Nanobody mutations against a Bacillaceae IDEAL domain-containing protein

An asparagine set among leucines and a valine gave a polar center to this largely helical site on an IDEAL domain-containing protein from Bacillaceae. The binder was a nanobody (VHH). All structures and binding outcomes described here were computed, not measured.

Target sequence: MTVNHGGSLGMNYFLSYINLILVSRNCSLKQARDLTMELFFKNNIDQYGKETYERFMEAYRELEQKEV

Starting nanobody: EVQLQASGGGLVQAGGSLRLSCAASGRTIYALEMAWFRQAPGKEREFVTAISTITGSTSYTDSVKGRFTISRDNAKNTVYLEMNSLKPEDTAVYYCATALMAFGNINTRPEQYNYWGQGTQVTVSS

A model of the two together, with the target as the first chain:
């Protein structure tokens, strides 16, 4: 068994995921957030548990600060 | 697109110090990791050090640990390489690079870096 809790994903995964959307779609950060919610989370914050959603929101907040 | 500009190279005697800068411009949100690589004549480009622009986590190749320090100034979209106790074997062209992907461990392979700056020459005389 891995040390991961049920396959939870870290902030770095979502940094990369959001960045890939930003580059491939040439879109805004808010648009990338919304697309991640649609494509990865199926518009359900509990799709993979609250910890996974929290890592996604951490990644989003870090990118917001970097953009400012 | 991210543009990278490396500067600060020069000629220094062994035991001396230099500070390199790498300034990023363009769509800098893309730059998740910034790294320094170096290439000596007749050798392949090798990883020196990198830093996450998000967390500040760093990695160093063994031969520079304790002598080189990477740091960042996110307000200026710039990373720095402070090189101390320089040795002739540190002589190389130093390149900065940035990666779009950050899957846990710092990327150390050149293929994992998407945008590259022009190099800056560092020459360490004995």
């Amino acid at each position: 068994m891995t040390v991961n809790h049920g396959g939870s994903l870290g902030m770095n995964y979502f940094l990369s995921y959001i960045n890939l959307i930003l580059v491939s779609r040439n879109c805004s950060l808010k648009q990338a957030r919304d697309l991640t919610m649609e494509l990865f989370f199926k518009n359900n914050i509990d799709q993979y548990g609250k910890e996974t959603y929290e890592r996604f929101m951490e990644a989003y907040r870090e990118l917001e600060q970097k953009e400012v | 697109e991210v543009q990278l500009q490396a500067s600060g190279g020069g000629l220094v005697q062994a035991g001396g110090s230099l500070r390199l800068s790498c300034a990023a411009s363009g769509r800098t949100i893309y730059a998740l990791e910034m790294a320094w690589f170096r290439q000596a004549p007749g050798k392949e480009r090798e990883f020196v050090t990198a830093i996450s622009t998000i967390t500040g986590s760093t990695s160093y190749t063994d031969s520079v640990k304790g002598r080189f320090t990477i740091s960042r100034d996110n307000a200026k979209n710039t990373v720095y390489l402070e090189m101390n106790s320089l040795k002739p074997e540190d002589t190389a062209v130093y390149y900065c690079a940035t990666a779009l992907m950050a899957f846990g461990n710092i990327n150390t392979r050149p293929e994992q870096y998407n945008y590259w700056g022009q190099g800056t020459q560092v020459t360490v005389s004995s």

That asparagine was target N19. Residues were numbered sequentially along each chain, not by an antibody scheme. Each variant was made from, and compared with, the best design so far.

1. R27F in CDR1 and I54V in CDR2 were made in the starting nanobody, which had no reliable placement on the target and so no assignable contacts. The pair was predicted to be deleterious. The variant could not be placed reliably either, leaving no structural explanation, and the starting design was kept.

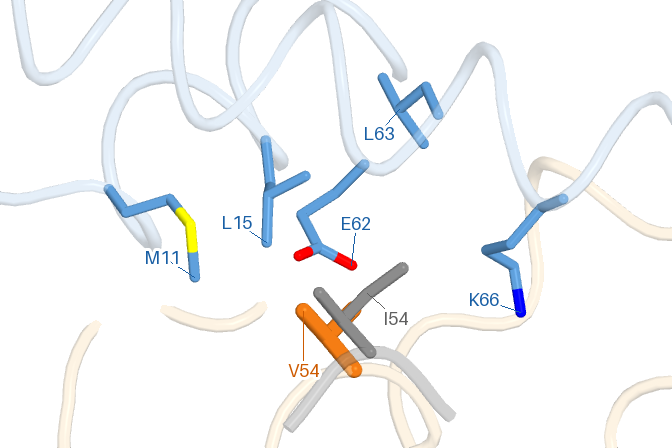
I54V with target M11, L15, E62, L63 and K66, showing the old side chain in gray, the new one in orange and target residues in blue. Only one of the repeated predictions is pictured each time, with dashes for its possible hydrogen bonds; some don't hold up in repeat predictions, and the text doesn't count them.

2. A102I enlarged a CDR3 alanine whose contacts were likewise unknown. Predicted affinity increased, and this became the best design so far. The nanobody now took a defined pose, with I102 resting against target N12 and its backbone hydrogen bonded to target S16. The larger aliphatic side chain probably offered enough surface to seat CDR3 along the helix.

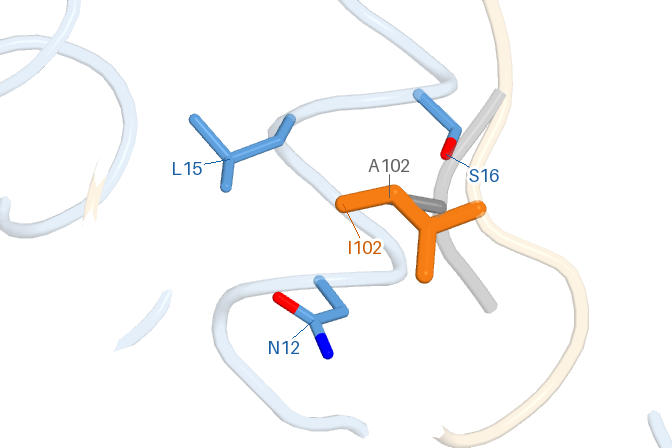
A102I beside target N12, L15 and S16.

3. M101V and G104D both changed CDR3, where M101 had lain against target S16 and L20 and G104 had grazed target N12. The variant was a better predicted binder, and both mutations were carried forward. V101 and D104 kept the same partners, so the contacts did not explain the gain. Valine may have lost less freedom on binding than methionine, or aspartate may have stiffened the loop relative to glycine, but neither was tested alone.

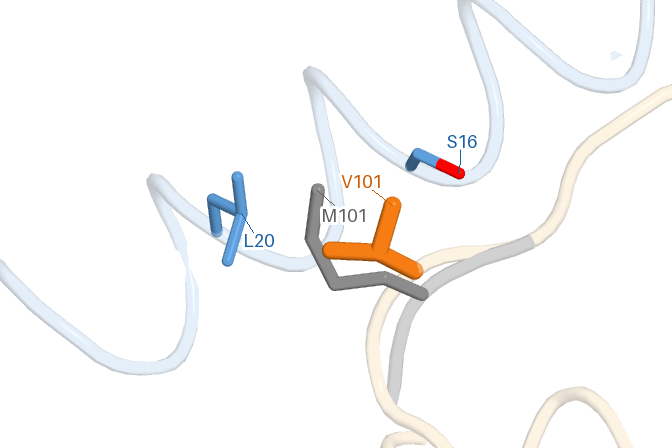
M101V with target S16 and L20.

4. R27G was combined with T53V and I54P in CDR2. R27 had hydrogen bonded to target N26, T53 had brushed target K66, and I54 had nestled against target L15, E62 and K66. The combination was computed to be strongly unfavorable and was dropped. No dependable pose remained. Proline may have distorted CDR2 while glycine removed a polar contact from CDR1, though the effects could not be separated.

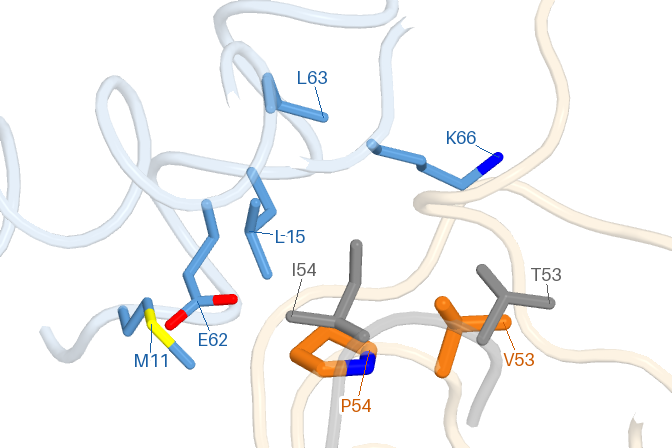
I54P and T53V laid onto the earlier design's pose, with target M11, L15, E62, L63 and K66.

5. R27S and Y30H altered CDR1. R27 had bonded to target N26, while Y30 had covered target L22 and V23 and made a backbone hydrogen bond to target N19. Predicted affinity decreased sharply, and neither mutation was kept. S27 found no lasting partner, whereas H30 retained the tyrosine's contacts and added a hydrogen bond to N19. That bond apparently could not offset losing the arginine, putting a more polar ring on a hydrophobic patch, or both.

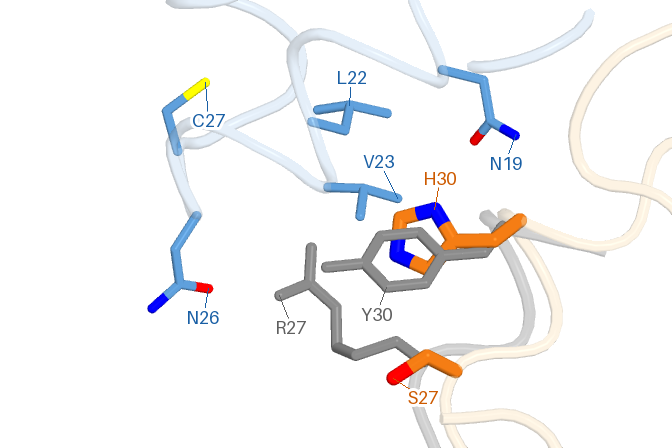
Y30H and R27S near target N19, L22, V23, N26 and C27.

6. I29Y replaced a CDR1 isoleucine that had leaned on target L63 and E67. The result was a poorer predicted binder, so isoleucine stayed. Y29 met target L22, K66 and E67 but no longer L63. The rigid, polar-tipped ring probably fitted among the target leucines less well than an aliphatic side chain did.

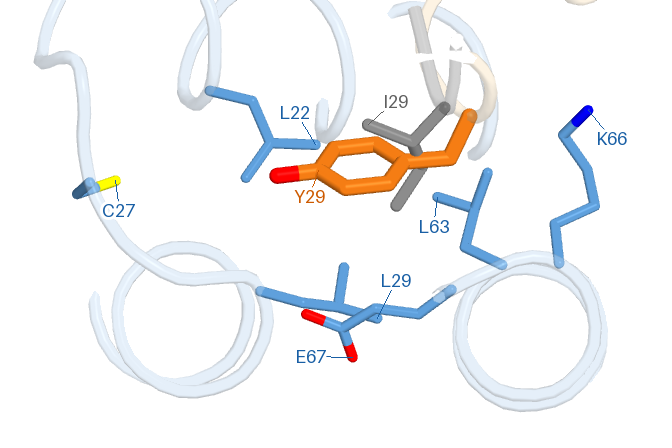
I29Y among target L22, C27, L29, L63, K66 and E67.

7. Y30S removed the ring that had covered target L22 and V23, at a position whose backbone bonded to target N19. This mutation was predicted to be highly deleterious and was discarded. The nanobody no longer had a well-defined position. As the only change, it suggested that position 30 needed nonpolar bulk, since serine could offer the same backbone but little cover for the patch.

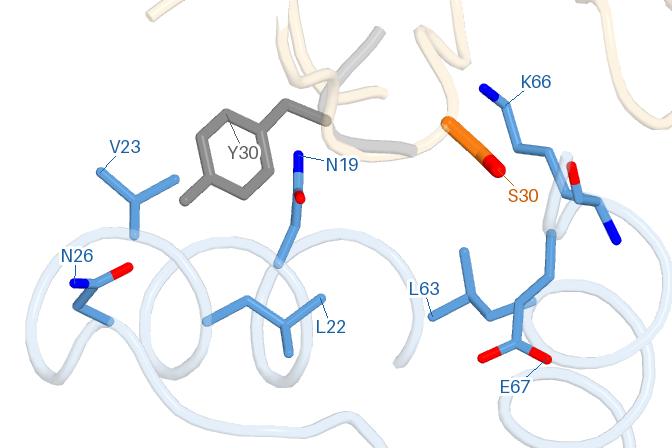
Y30S laid onto the earlier design's pose, with target residues including N19, L22, V23 and N26.

8. T28D, L32Y and I54R came together. The T28 backbone had bonded to target K66, L32 had sat against target L15 and N19, and I54 had contacted target L15, E62 and K66. The variant was a far poorer predicted binder and was set aside. Its pose was uncertain. Although the new charges might have complemented K66 and E62, tyrosine and arginine may have been too bulky or polar for the surface around L15.

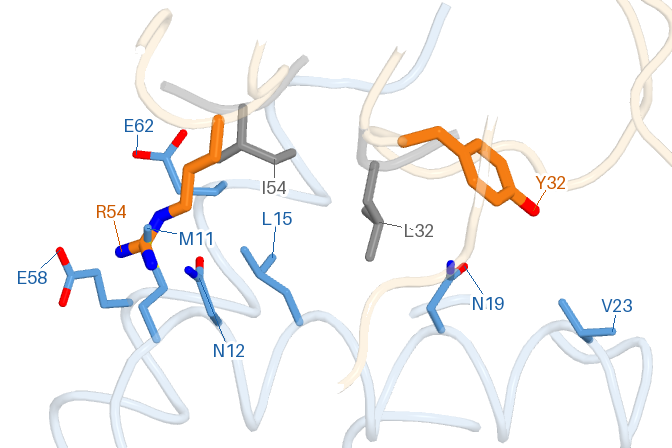
I54R and L32Y laid onto the earlier design's pose, with target residues including L15, N19, E58 and E62.

9. T53I and T55V in CDR2 accompanied L100W in CDR3. The threonines had only skimmed target K66 and M11, respectively, while L100 had touched target V23 and bonded through its backbone to target N19. A large decrease in predicted affinity followed, and the mutations were dropped. No trustworthy pose emerged. Tryptophan could have crowded the backbone away from N19, but the CDR2 changes could also have contributed.

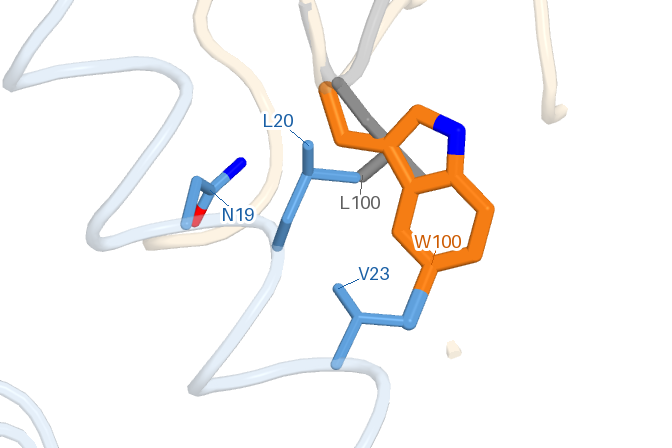
L100W beside target N19, L20 and V23.

10. L32N put an amide in place of the CDR1 leucine lying against target L15 and N19. It was computed to be very unfavorable, and leucine was retained. The complex lost its defined arrangement. Because the two side chains are similar in size, the likely cause was the loss of nonpolar surface against L15.

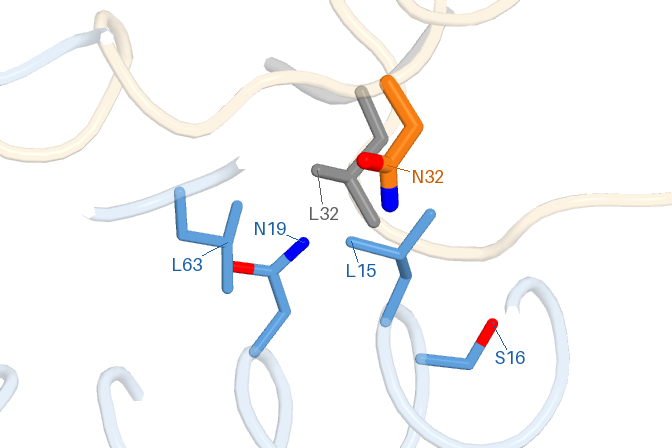
L32N with target L15, S16, N19 and L63.

11. L32M and L100A changed two leucines that converged on target N19, with L32 also touching target L15 and L100 touching target V23. Predicted affinity fell steeply, so neither was adopted. The nanobody could not be positioned with confidence. Methionine may have lacked the branched shape suited to L15, or alanine may have given CDR3 too little support.

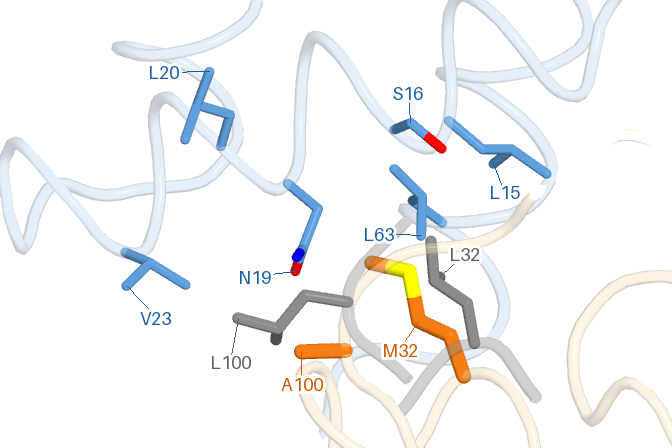
L32M and L100A with target L15, S16, N19, L20, V23 and L63.

12. I29L, Y30L and L100V were made together. I29 had contacted target L63 and E67, Y30 target L22 and V23, and L100 target V23; the backbones of Y30 and L100 had bonded to target N19. The set was predicted to be beneficial and gave the new best design so far. Binder L29 now lay against target L22, L29, L63 and K66. L30 preserved the tyrosine's contacts, and V100 kept the N19 bond without reaching V23. Binder R27, though unchanged, now rested on target L22 and hydrogen bonded to the backbones of target L22 and C27. CDR1 had plausibly settled more snugly among the target leucines, but no single mutation could be credited.

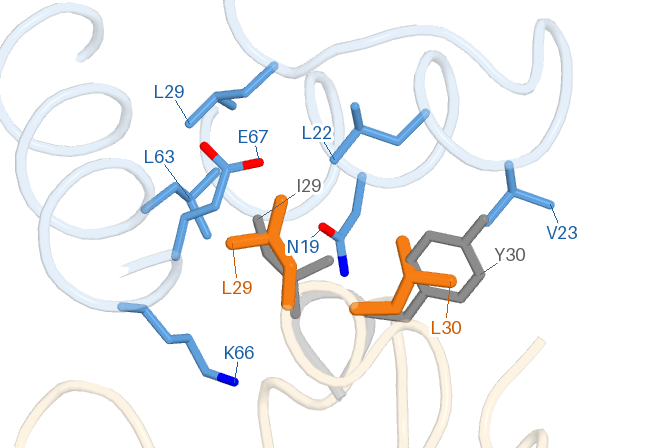
I29L and Y30L with target N19, L22, V23, L29, L63, K66 and E67.

13. T28N, L29R and L30A changed consecutive CDR1 residues. The T28 backbone had bonded to target K66, binder L29 had occupied the target's leucine cluster, and L30 had covered target L22 and V23. This was a much poorer predicted binder and was not kept. N28 had no persistent contact, R29 only grazed target N19 and K66, and A30 retained just its backbone bond to N19. Binder R27 also lost its hold on target L22 and C27. Losing the hydrophobic side chains probably loosened the whole loop.

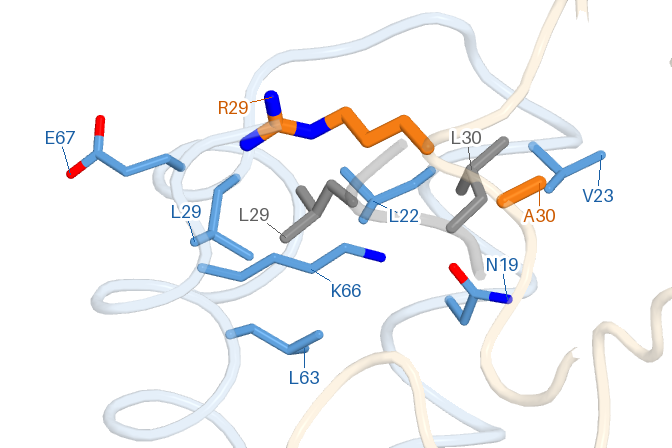
L29R and L30A with target N19, L22, V23, L29, L63, K66 and E67.

14. T53A was joined by V100A and I102K. T53 had brushed target K66, the V100 backbone had bonded to target N19, and I102 had pressed on target N12 and L15 with a backbone bond to target S16. The mutations were computed to be strongly unfavorable and were rejected. No reliable pose survived. A charge beside L15 was a plausible cause, although trimming V100 or T53 may also have mattered.

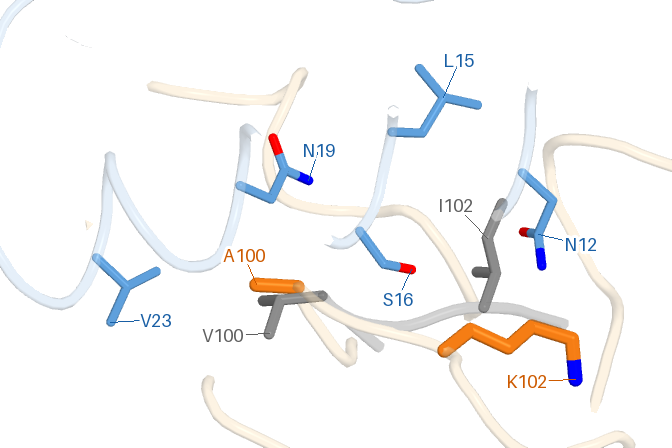
I102K and V100A near target N12, L15, S16, N19 and V23.

15. T53Y and F103L replaced a threonine at the fringe of target K66 and a CDR3 phenylalanine whose backbone had bonded to target N12. Predicted affinity decreased greatly, and both were dropped. Y53 made fuller contact with K66, but L103 had no stable partner and binder R27 lost its bond to the target L22 backbone. The phenylalanine may have shaped CDR3 for the N12 bond, or the tyrosine may have shifted the nanobody.

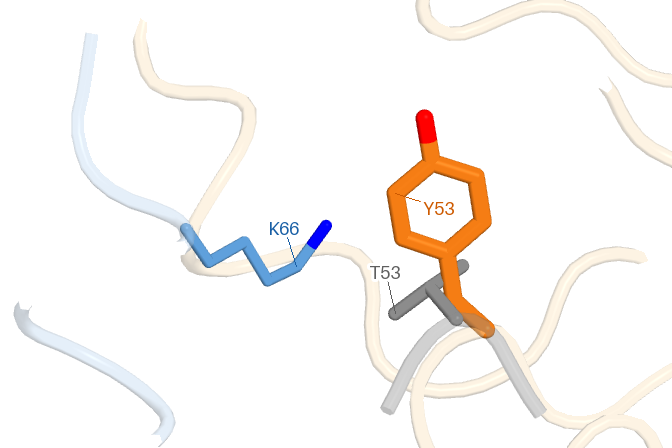
T53Y beside target K66.

16. T28I, V101T and F103I were combined. The backbones of T28 and F103 had bonded to target K66 and N12, respectively, and V101 had rested on target S16 and L20. The variant was predicted to be highly deleterious and was discarded. T101 kept the valine's partners, but I28 and I103 made only glancing contact in place of those bonds, and binder L29 parted from K66. The original side chains had probably helped orient their backbones, and a hydroxyl near L20 may have added a cost.

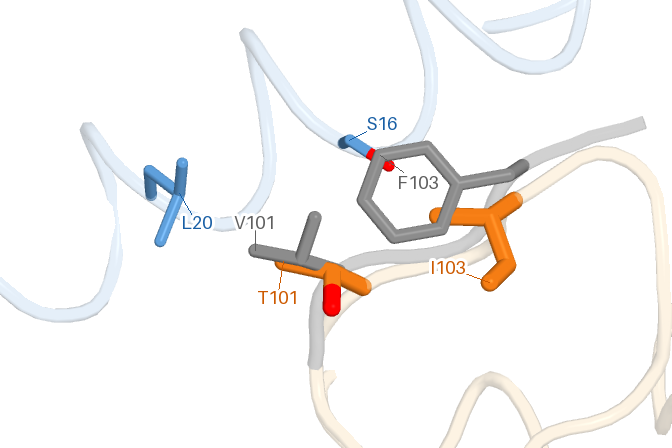
V101T and F103I with target S16 and L20.

17. R27F replaced the arginine that had lain along target L22 and bonded to the backbones of target L22 and C27. The result was a far poorer predicted binder, and arginine stayed. The pose became uncertain. A phenyl ring cannot donate such hydrogen bonds, so an anchor near the end of the target helix was probably lost.

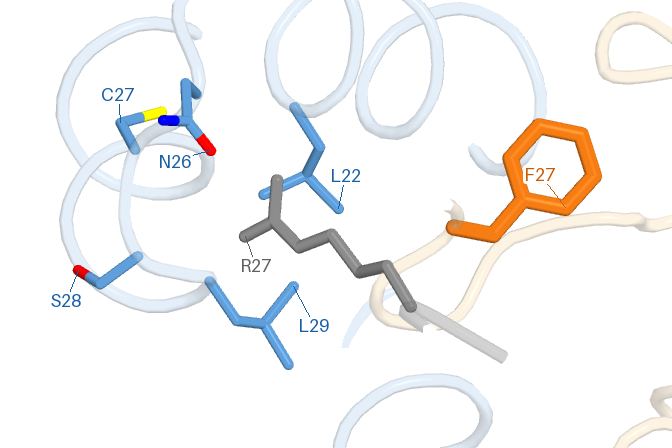
R27F near target L22, N26, C27, S28 and L29.

The best design overall was variant 12, carrying I29L, Y30L, L100V, M101V, A102I and G104D. It was a far better predicted binder than the start, although its modelled interface was only moderately confident.

Final nanobody: EVQLQASGGGLVQAGGSLRLSCAASGRTLLALEMAWFRQAPGKEREFVTAISTITGSTSYTDSVKGRFTISRDNAKNTVYLEMNSLKPEDTAVYYCATAVVIFDNINTRPEQYNYWGQGTQVTVSS

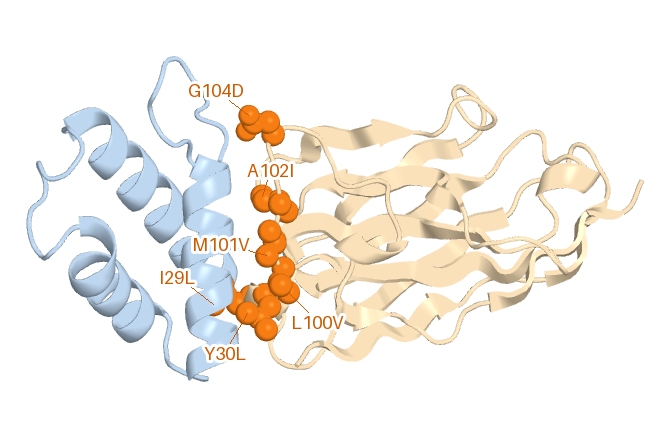
The whole final complex, with the target in pale blue, the binder in pale orange and side chains that differ from the start as orange spheres.

For this target, the predictions favored medium-sized aliphatic side chains arranged around backbone hydrogen bonds. In CDR1, that meant leucine at 29 against target L22, L29 and L63, at 30 over target L22 and V23, and at 32 against target L15 and N19. I54 in CDR2 met target L15, E62 and K66. In CDR3, V101 lay on target S16 and L20, and I102, the only gain traced to a single mutation, lay on target N12 and L15. The binder backbone bonded to target N19 from positions 30 and 100, to K66 from 28 and 31, to S16 from 102 and to N12 from 103. Arginine was favored at 27, where its side chain reached the target backbone.

The predictions disfavored phenylalanine at binder position 27, tyrosine at 29, and small polar residues at 30 or 32. Less certainly, because these came only in combinations, they argued against positive charges at 29, 54 and 102, proline at 54, alanine or tryptophan at 100, and replacing T28 or F103.